Designing a minibinder against a Mesosutterella metallo-hydrolase

A tryptophan on a loop of the target offered a broad aromatic surface to a binder, at a site that also held a leucine- and alanine-rich stretch and a loop carrying both charges. The target was an MBL fold metallo-hydrolase from an unclassified Mesosutterella, possibly one domain of the full protein. All structures and binding effects here are model predictions, and experiments might show otherwise.

Target sequence: MNRIEAFTLTDWIPTNCYFLGNEKGEGLLIDPGAEPGRLLAELEKQGLRPLAIAITHGHFDHIGAVPELLEALQVPVFIRDEGRRYLENPLWNLSAAAGSPMTLKSPLIRYFEAGAEIVPPGAPDLTLETIPAPGHTADGTVFYSKNDGAAFVGDTIFRGSVGRTDLPGGSSAALLETLRQLLRKLPQDTRLFCGHGEPTTLSRELPGLSAMIES

Starting binder, 90 residues: MIEVNKDLPAELGKDSDGNEILYLLAIAVDTDEDGDRIARVAVAPMDEDPDDYEVYEISADDVDLDSDELDEEFADKVEDIVVDFLRRRR

Predicted starting complex, target first:
Amino acid sequence: MNRIEAFTLTDWIPTNCYFLGNEKGEGLLIDPGAEPGRLLAELEKQGLRPLAIAITHGHFDHIGAVPELLEALQVPVFIRDEGRRYLENPLWNLSAAAGSPMTLKSPLIRYFEAGAEIVPPGAPDLTLETIPAPGHTADGTVFYSKNDGAAFVGDTIFRGSVGRTDLPGGSSAALLETLRQLLRKLPQDTRLFCGHGEPTTLSRELPGLSAMIES
Amino acid sequence: MIEVNKDLPAELGKDSDGNEILYLLAIAVDTDEDGDRIARVAVAPMDEDPDDYEVYEISADDVDLDSDELDEEFADKVEDIVVDFLRRRR
């Protein structure tokens, strides 16, 4: 039975990191945005072993721990191909405005194209479907686990709201199309694990999302 | 954070070939060590050089963090920053 663990990590703002793991404690680490030392200690304490890192979008508060984690874990990092610009440019990833500019380059980064699946090394039962989710950023991606009825939505959907679209690479038109696609593709009982705040379900958000789409 | 594309004086709003000058803008509001609100205004040309940006700090005491619209005085300060940035690159 797979499990989902959440770690709220804070540098600039509280940001949710998730671990999707199998019964062996092997899994995917999603959006490790800050506090790499605390995160590594908690993973070890719980016997959780990341096989890969997956990034919903390249804003600094979702990638901030990756440099130290790559050094410690030496695992692949999966991000959408449009995410390269975010990883490599402090203005695009917002770290310049946050006051602590950062970039991320590594041979361990695996850029995937739209429609790819993420297959963790040695753990195909943890495969994630990737759904393009531009809007908040151009590289936005929803990671969907059909086996677990769960989607990691980054900053596309929050409990009671949606991501802003006025930052570099954002587009309100793209967000609305993303919302239409998510409503079409995901079962309504899908659990949504958000980049910030509490988890929700697609059914709980459906009235608000439908109103946005039709307005 | 707000991307701003404002009308500029004709000679600053277009390059020597007559093309519109584009830029990237990101604004973050923070609290300094004294508890005062500041805004960091990060600006870059639309090219792809990751090192070609500047960051300016200005007061954000009157900025409404919950609003999608900037106060007019703050927006004018941001415009002055962008104009100065673009002027220095001609």

The binder began with its second, third and fourth strands against target W12, L91, W92, A96 to G99 and P168. Each candidate was made from the best design so far, the incumbent, and compared with it.

P50H/Y53Q changed two binder loop residues: P50 rested on target N89, and Y53 on target P90, L91 and A96. The prediction was that binding weakened greatly, and the starting design stayed. The binder could no longer be placed with confidence, so the new contacts were unknown. Trading an aromatic ring for a polar amide may have uncovered a hydrophobic patch, though losing the rigid proline could also have mattered.

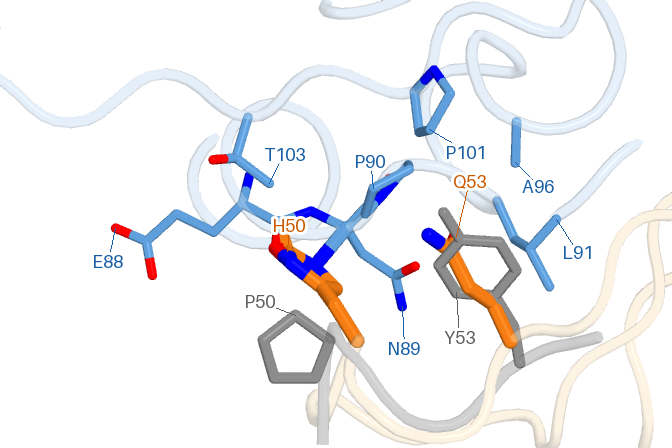
P50H/Y53Q near target N89, P90, L91 and A96, with old side chains in gray, new ones in orange and target residues in blue. These views use one predicted model apiece and draw its polar contacts as dashes; the text counts only contacts that most of the models share.

L22P/A26V altered a loop leucine with no steady target contact and a second-strand alanine that touched target P168. The pair likely made a tighter binder, by prediction, and became the incumbent. V26 reached target L91, L94 and A97 as well as P168, and binder I2 gained contacts with target W12, L94 and R164. P22 made no steady contact. Valine suits strands and plausibly filled a hydrophobic gap, but neither mutation was tested alone.

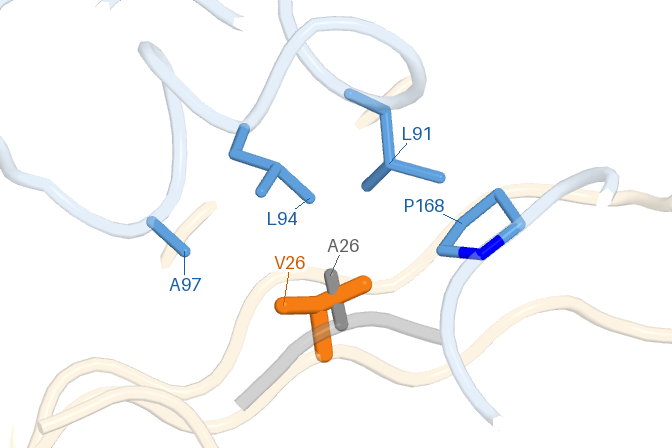
A26V with target L91, L94, A97 and P168.

E3F replaced a first-strand glutamate that only grazed target R164. What it did, in the model, was boost binding, and it was carried forward. F3 packed on target F60 and L94, and its backbone hydrogen-bonded to R164. Binder I2 lost its contacts, while binder M1 settled on target W12 and A98, and binder N5 on target D166. The ring probably covered nonpolar surface that a carboxylate suited poorly.

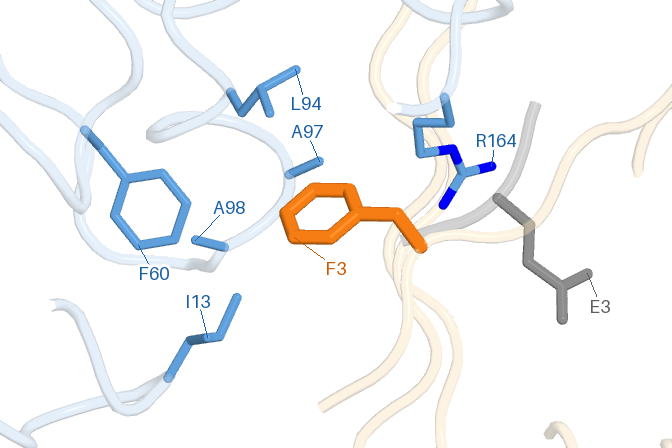
E3F with target F60, L94, A97, A98 and R164.

F3Y/A44E changed that phenylalanine, seated on target F60 and L94, and a third-strand alanine on target L91. There was reason to expect weaker binding, and the incumbent stood. E44 kept L91 and hydrogen-bonded to target N89, but Y3 had no steady contact, and binder M1 and N5 lost their hold. The added hydroxyl may have been hard to bury in a nonpolar spot.

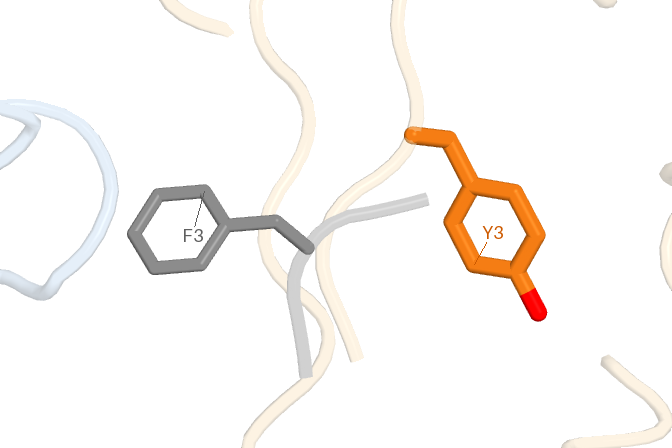
F3Y, with the old binder laid onto the new pose and no target residue close enough to draw.

F3P/D49A replaced the same ring, along with a loop aspartate that brushed target N89. Against the incumbent, the computed outcome was negative, and the pair was dropped. P3 touched only target D166, and A49 still just brushed N89. Proline has neither an aromatic ring nor a backbone NH, which could explain the loss of the F60, L94 and R164 contacts.

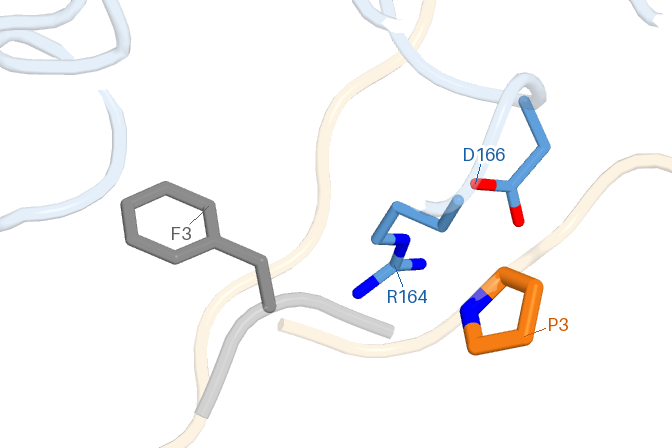
F3P with target R164 and D166, the old binder laid onto the new pose.

D7E/G13T changed two binder loop residues, neither in steady contact with the target. Predicted affinity improved, and this became the incumbent. E7 and T13 made no steady contact either, so the contacts did not explain the gain.

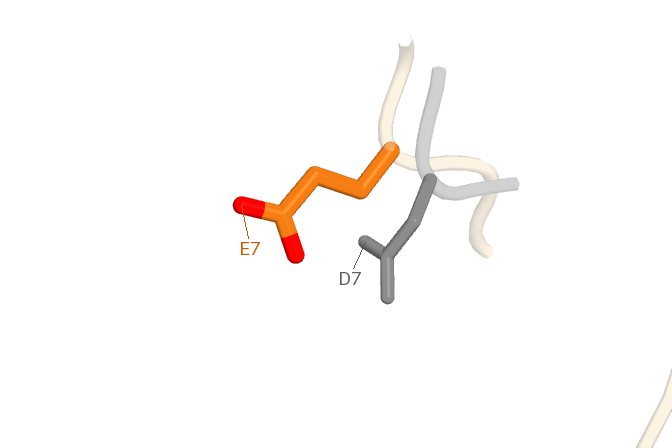
D7E, with no target residue close enough to draw.

M1I/F3Y altered the binder's N-terminal segment. In the new incumbent, M1 packed on target W12 and A98 and made a backbone hydrogen bond to W12, while F3 touched target W12, F60, L94 and R164. The model suggested that binding weakened greatly, and the candidate was discarded. I1 only skimmed W12, and Y3 only skimmed R164. Binder I2 and V4 picked up target R164 and D166, respectively, so the segment had apparently shifted out of its seat.

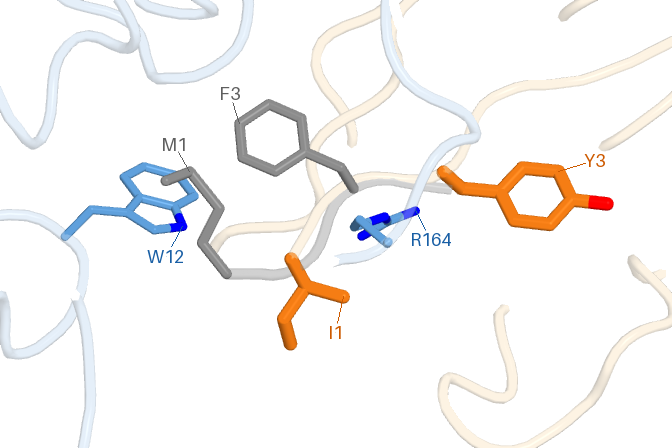
M1I/F3Y with target W12 and R164, the old binder laid onto the new pose.

F3H/N5M exchanged the ring on target W12, F60 and L94 and a loop asparagine on target D166. It likely made a far looser binder, as modelled, and was not kept. Neither new residue held a steady contact, and binder M1 lost its hydrogen bond to W12. Histidine is aromatic but smaller and more polar, so it was probably a poor match for this patch.

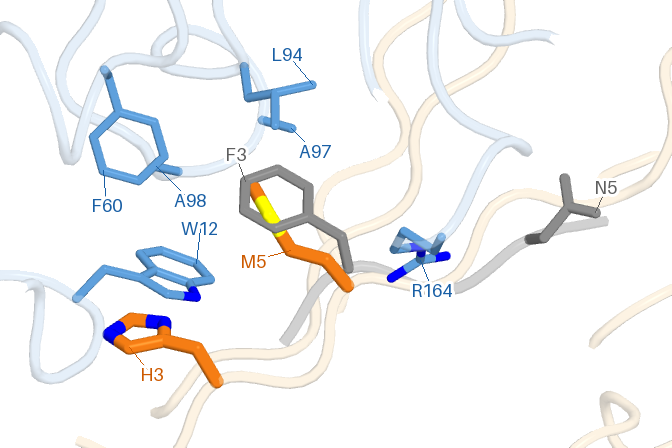
F3H/N5M with target W12, F60, L94 and R164, the old binder laid onto the new pose.

M1F/V4Q replaced the methionine on target W12 and A98 and a first-strand valine that grazed target R164. Its predicted effect was to reduce binding sharply, so the incumbent remained. Q4 packed on target D166 and L167 and hydrogen-bonded to the L167 backbone, but F1 scarcely met W12. Binder F3, though unchanged, came off W12, F60 and L94. The new polar contacts seemed a poor exchange for that hydrophobic packing.

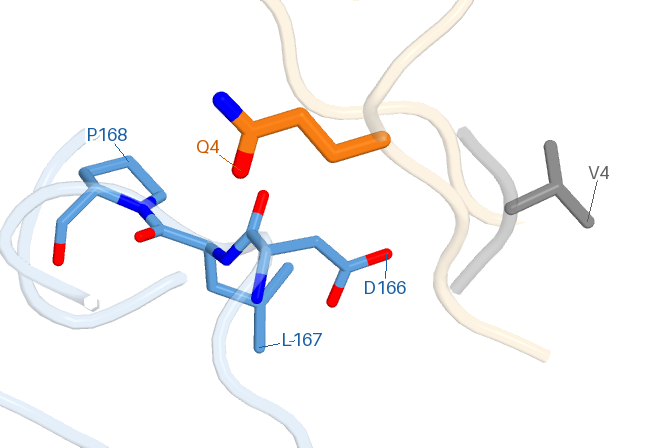
V4Q with target D166, L167 and P168, the old binder laid onto the new pose.

R40W/A42N changed the third strand. R40 lay along target A97, A98 and G99, hydrogen-bonding to the backbone of both alanines, and A42 touched target L91 and A97. Weaker binding was expected, and the pair was set aside. N42 kept the alanine's contacts, but W40 had no steady ones, and binder Y53 and V55 lost target P90 and A96, respectively. Tryptophan probably could not imitate arginine's flexible reach toward backbone carbonyls.

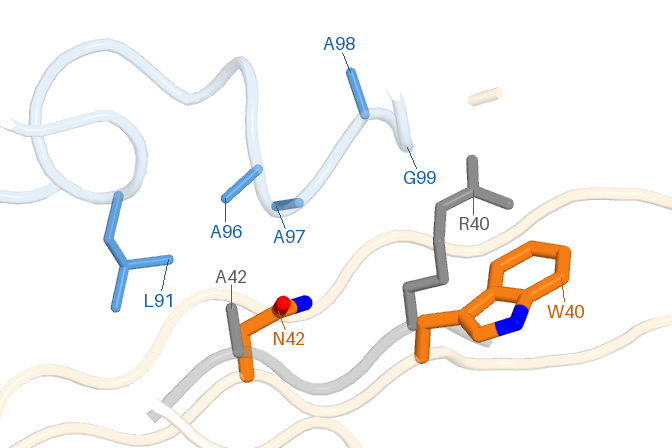
R40W/A42N with target L91 and A96 to G99.

F3Y/R40I replaced both the ring on target W12, F60 and L94 and the arginine bonded to target A97 and A98. The computed outcome was strongly negative, leaving the incumbent in place. Y3 lacked any steady contact, and I40 merely packed on A97, its side chain unable to hydrogen-bond. Two anchors were probably weakened at once.

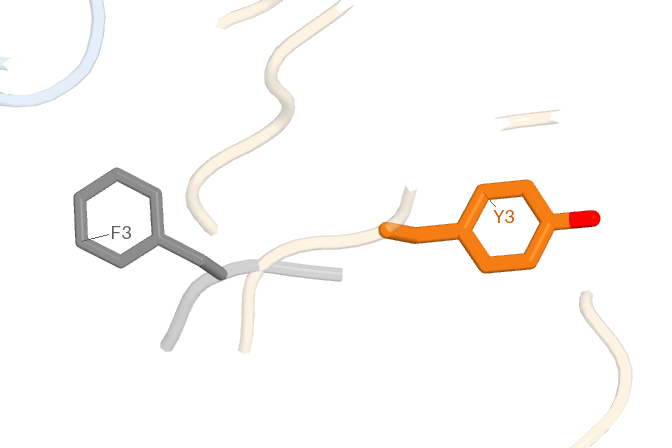
F3Y, with the old binder laid onto the new pose and no target residue within drawing range.

A28M/A42S changed two strand alanines, A28 on target A97 and A42 on target L91 and A97. Predicted affinity worsened greatly, and neither was kept. M28 added target W12 and A98, and S42 retained the old contacts, but binder R40 lost its hydrogen bond to A97. Methionine may have crowded a close fit, or serine may have buried an unpaired hydroxyl.

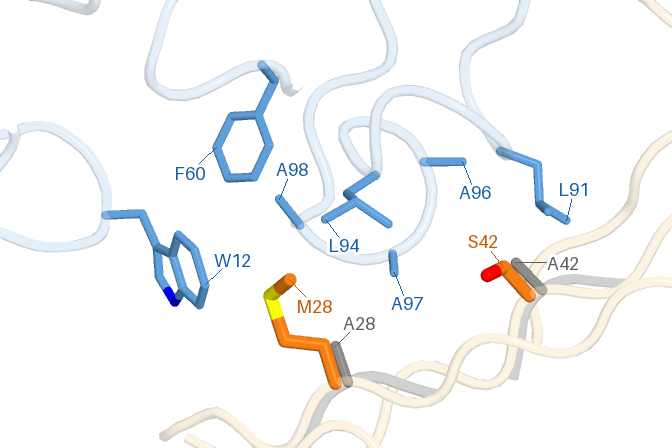
A28M/A42S with target W12, L91, A97 and A98.

V4D/R40N replaced the valine grazing target R164 and the arginine along target A97 to G99. The model's estimate was much weaker binding, and the incumbent held. D4 touched target D166, and binder M1 left target W12 and A98. N40 still hydrogen-bonded to A97 but missed A98 and G99. Asparagine was probably too short, and pairing two aspartates may have added a cost.

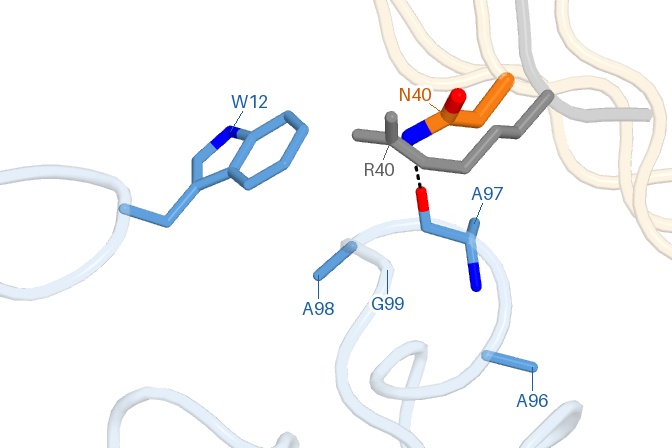
R40N with target W12 and A96 to G99.

D80E lengthened an acidic residue in the binder's helix that had no steady target contact. The binder was predicted to be neither tighter nor looser, and the mutation was not adopted. E80 also stayed clear of the target, as fits a conservative change outside the interface.

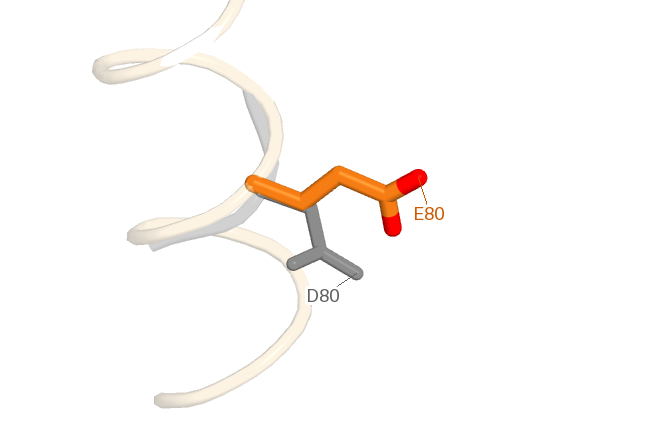
D80E, with no target residue near enough to draw.

D30M replaced a second-strand aspartate that had no steady target contact in the incumbent. It basically left computed binding as it was, and D30 stayed. M30 packed on target W12, but binder F3 lost that contact, and binder M1 and R40 lost hydrogen bonds to target W12 and A97, respectively. The gain and losses may have cancelled.

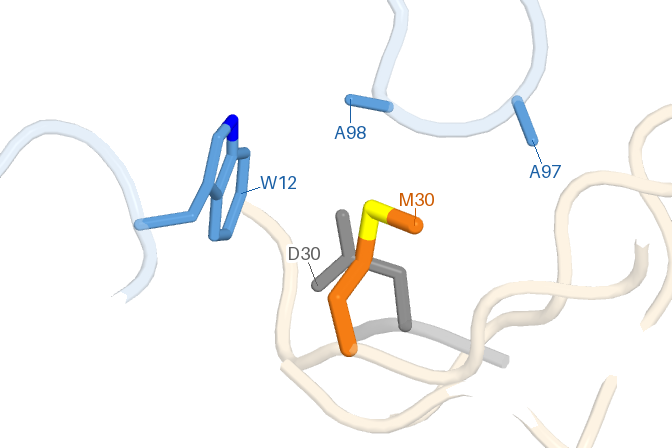
D30M with target W12, A97 and A98.

A44M/E48G changed the alanine on target L91 and a loop glutamate that formed a salt bridge with target R85. Binding was expected to be about as strong as before, so the incumbent was retained. M44 touched target N89 as well as L91, while G48 made no steady contact. Either the salt bridge contributed little or the added packing offset its loss.

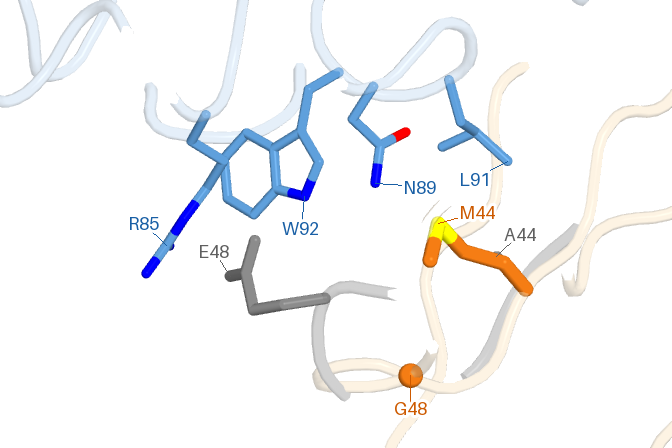
A44M/E48G with target R85, N89, L91 and W92.

N5E/D49L altered the asparagine on target D166 and the aspartate brushing target N89. The computed outcome was negative, and the pair was discarded. E5 placed a negative charge close to D166, L49 still only brushed N89, and binder E48 lost its salt bridge to target R85. Charge repulsion was a plausible cause, though it was not isolated.

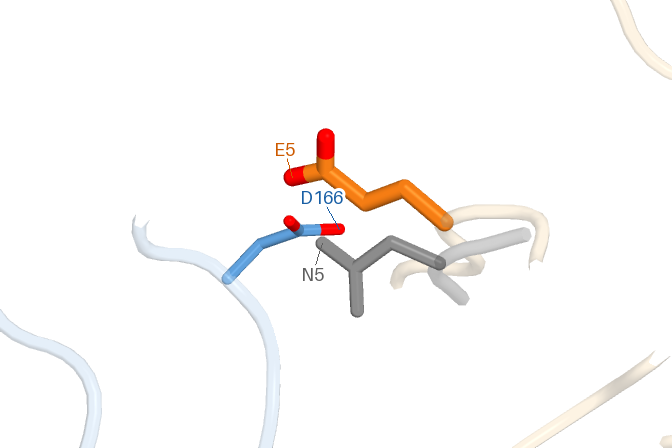
N5E with target D166.

F3L/A28I replaced the ring on target W12, F60 and L94 and the alanine on target A97. Predicted affinity fell sharply, and the incumbent stood. L3 had no steady contact, while I28 packed on A97 and A98, and binder R40 lost its hydrogen bond to A97. Hydrophobicity alone may not have sufficed at position 3, and extra bulk at position 28 may have crowded the interface.

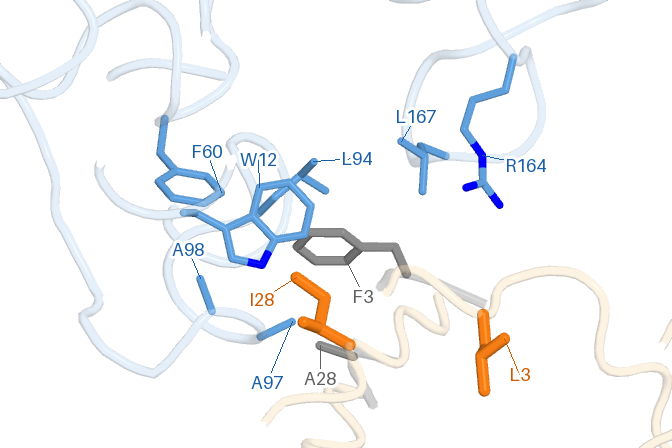
F3L/A28I with target W12, F60, L94, A97, A98 and R164.

The best design overall carried E3F/D7E/G13T/L22P/A26V. Its interface was modelled with confidence, and it was predicted to bind far better than the starting design.

Final binder: MIFVNKELPAELTKDSDGNEIPYLLVIAVDTDEDGDRIARVAVAPMDEDPDDYEVYEISADDVDLDSDELDEEFADKVEDIVVDFLRRRR

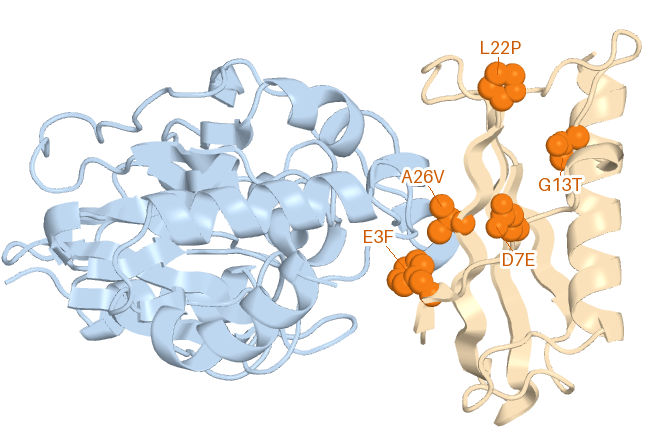
The final complex, with the target in pale blue, the binder in pale orange and side chains that differ from the start as orange spheres.

For this target, the predictions favor a phenylalanine at binder position 3, against target W12, F60 and L94, with its backbone bonded to R164. This was the only gain traced to a single mutation. Candidates with tyrosine, histidine, leucine or proline there all fared worse, although each carried a second mutation. Nearby, the predictions favor a flexible methionine at binder position 1 on target W12 and A98, and suggest avoiding acids at binder positions 4 and 5, beside target D166.

Across the sheet, they favor hydrophobic residues of fitting size: binder L24 and V26 over target L91 and P168, small alanines at binder 28 and 42 against target A97, and binder Y53 and V55 by target A96, with P50 kept on target N89. Binder position 40 appears to need arginine's long reach to the backbone of target A97 and A98. These preferences rest on paired mutations or on contacts alone, so they are less certain. Added contacts were no guarantee of better predicted binding, especially when they came with F3 or R40 losing its grip.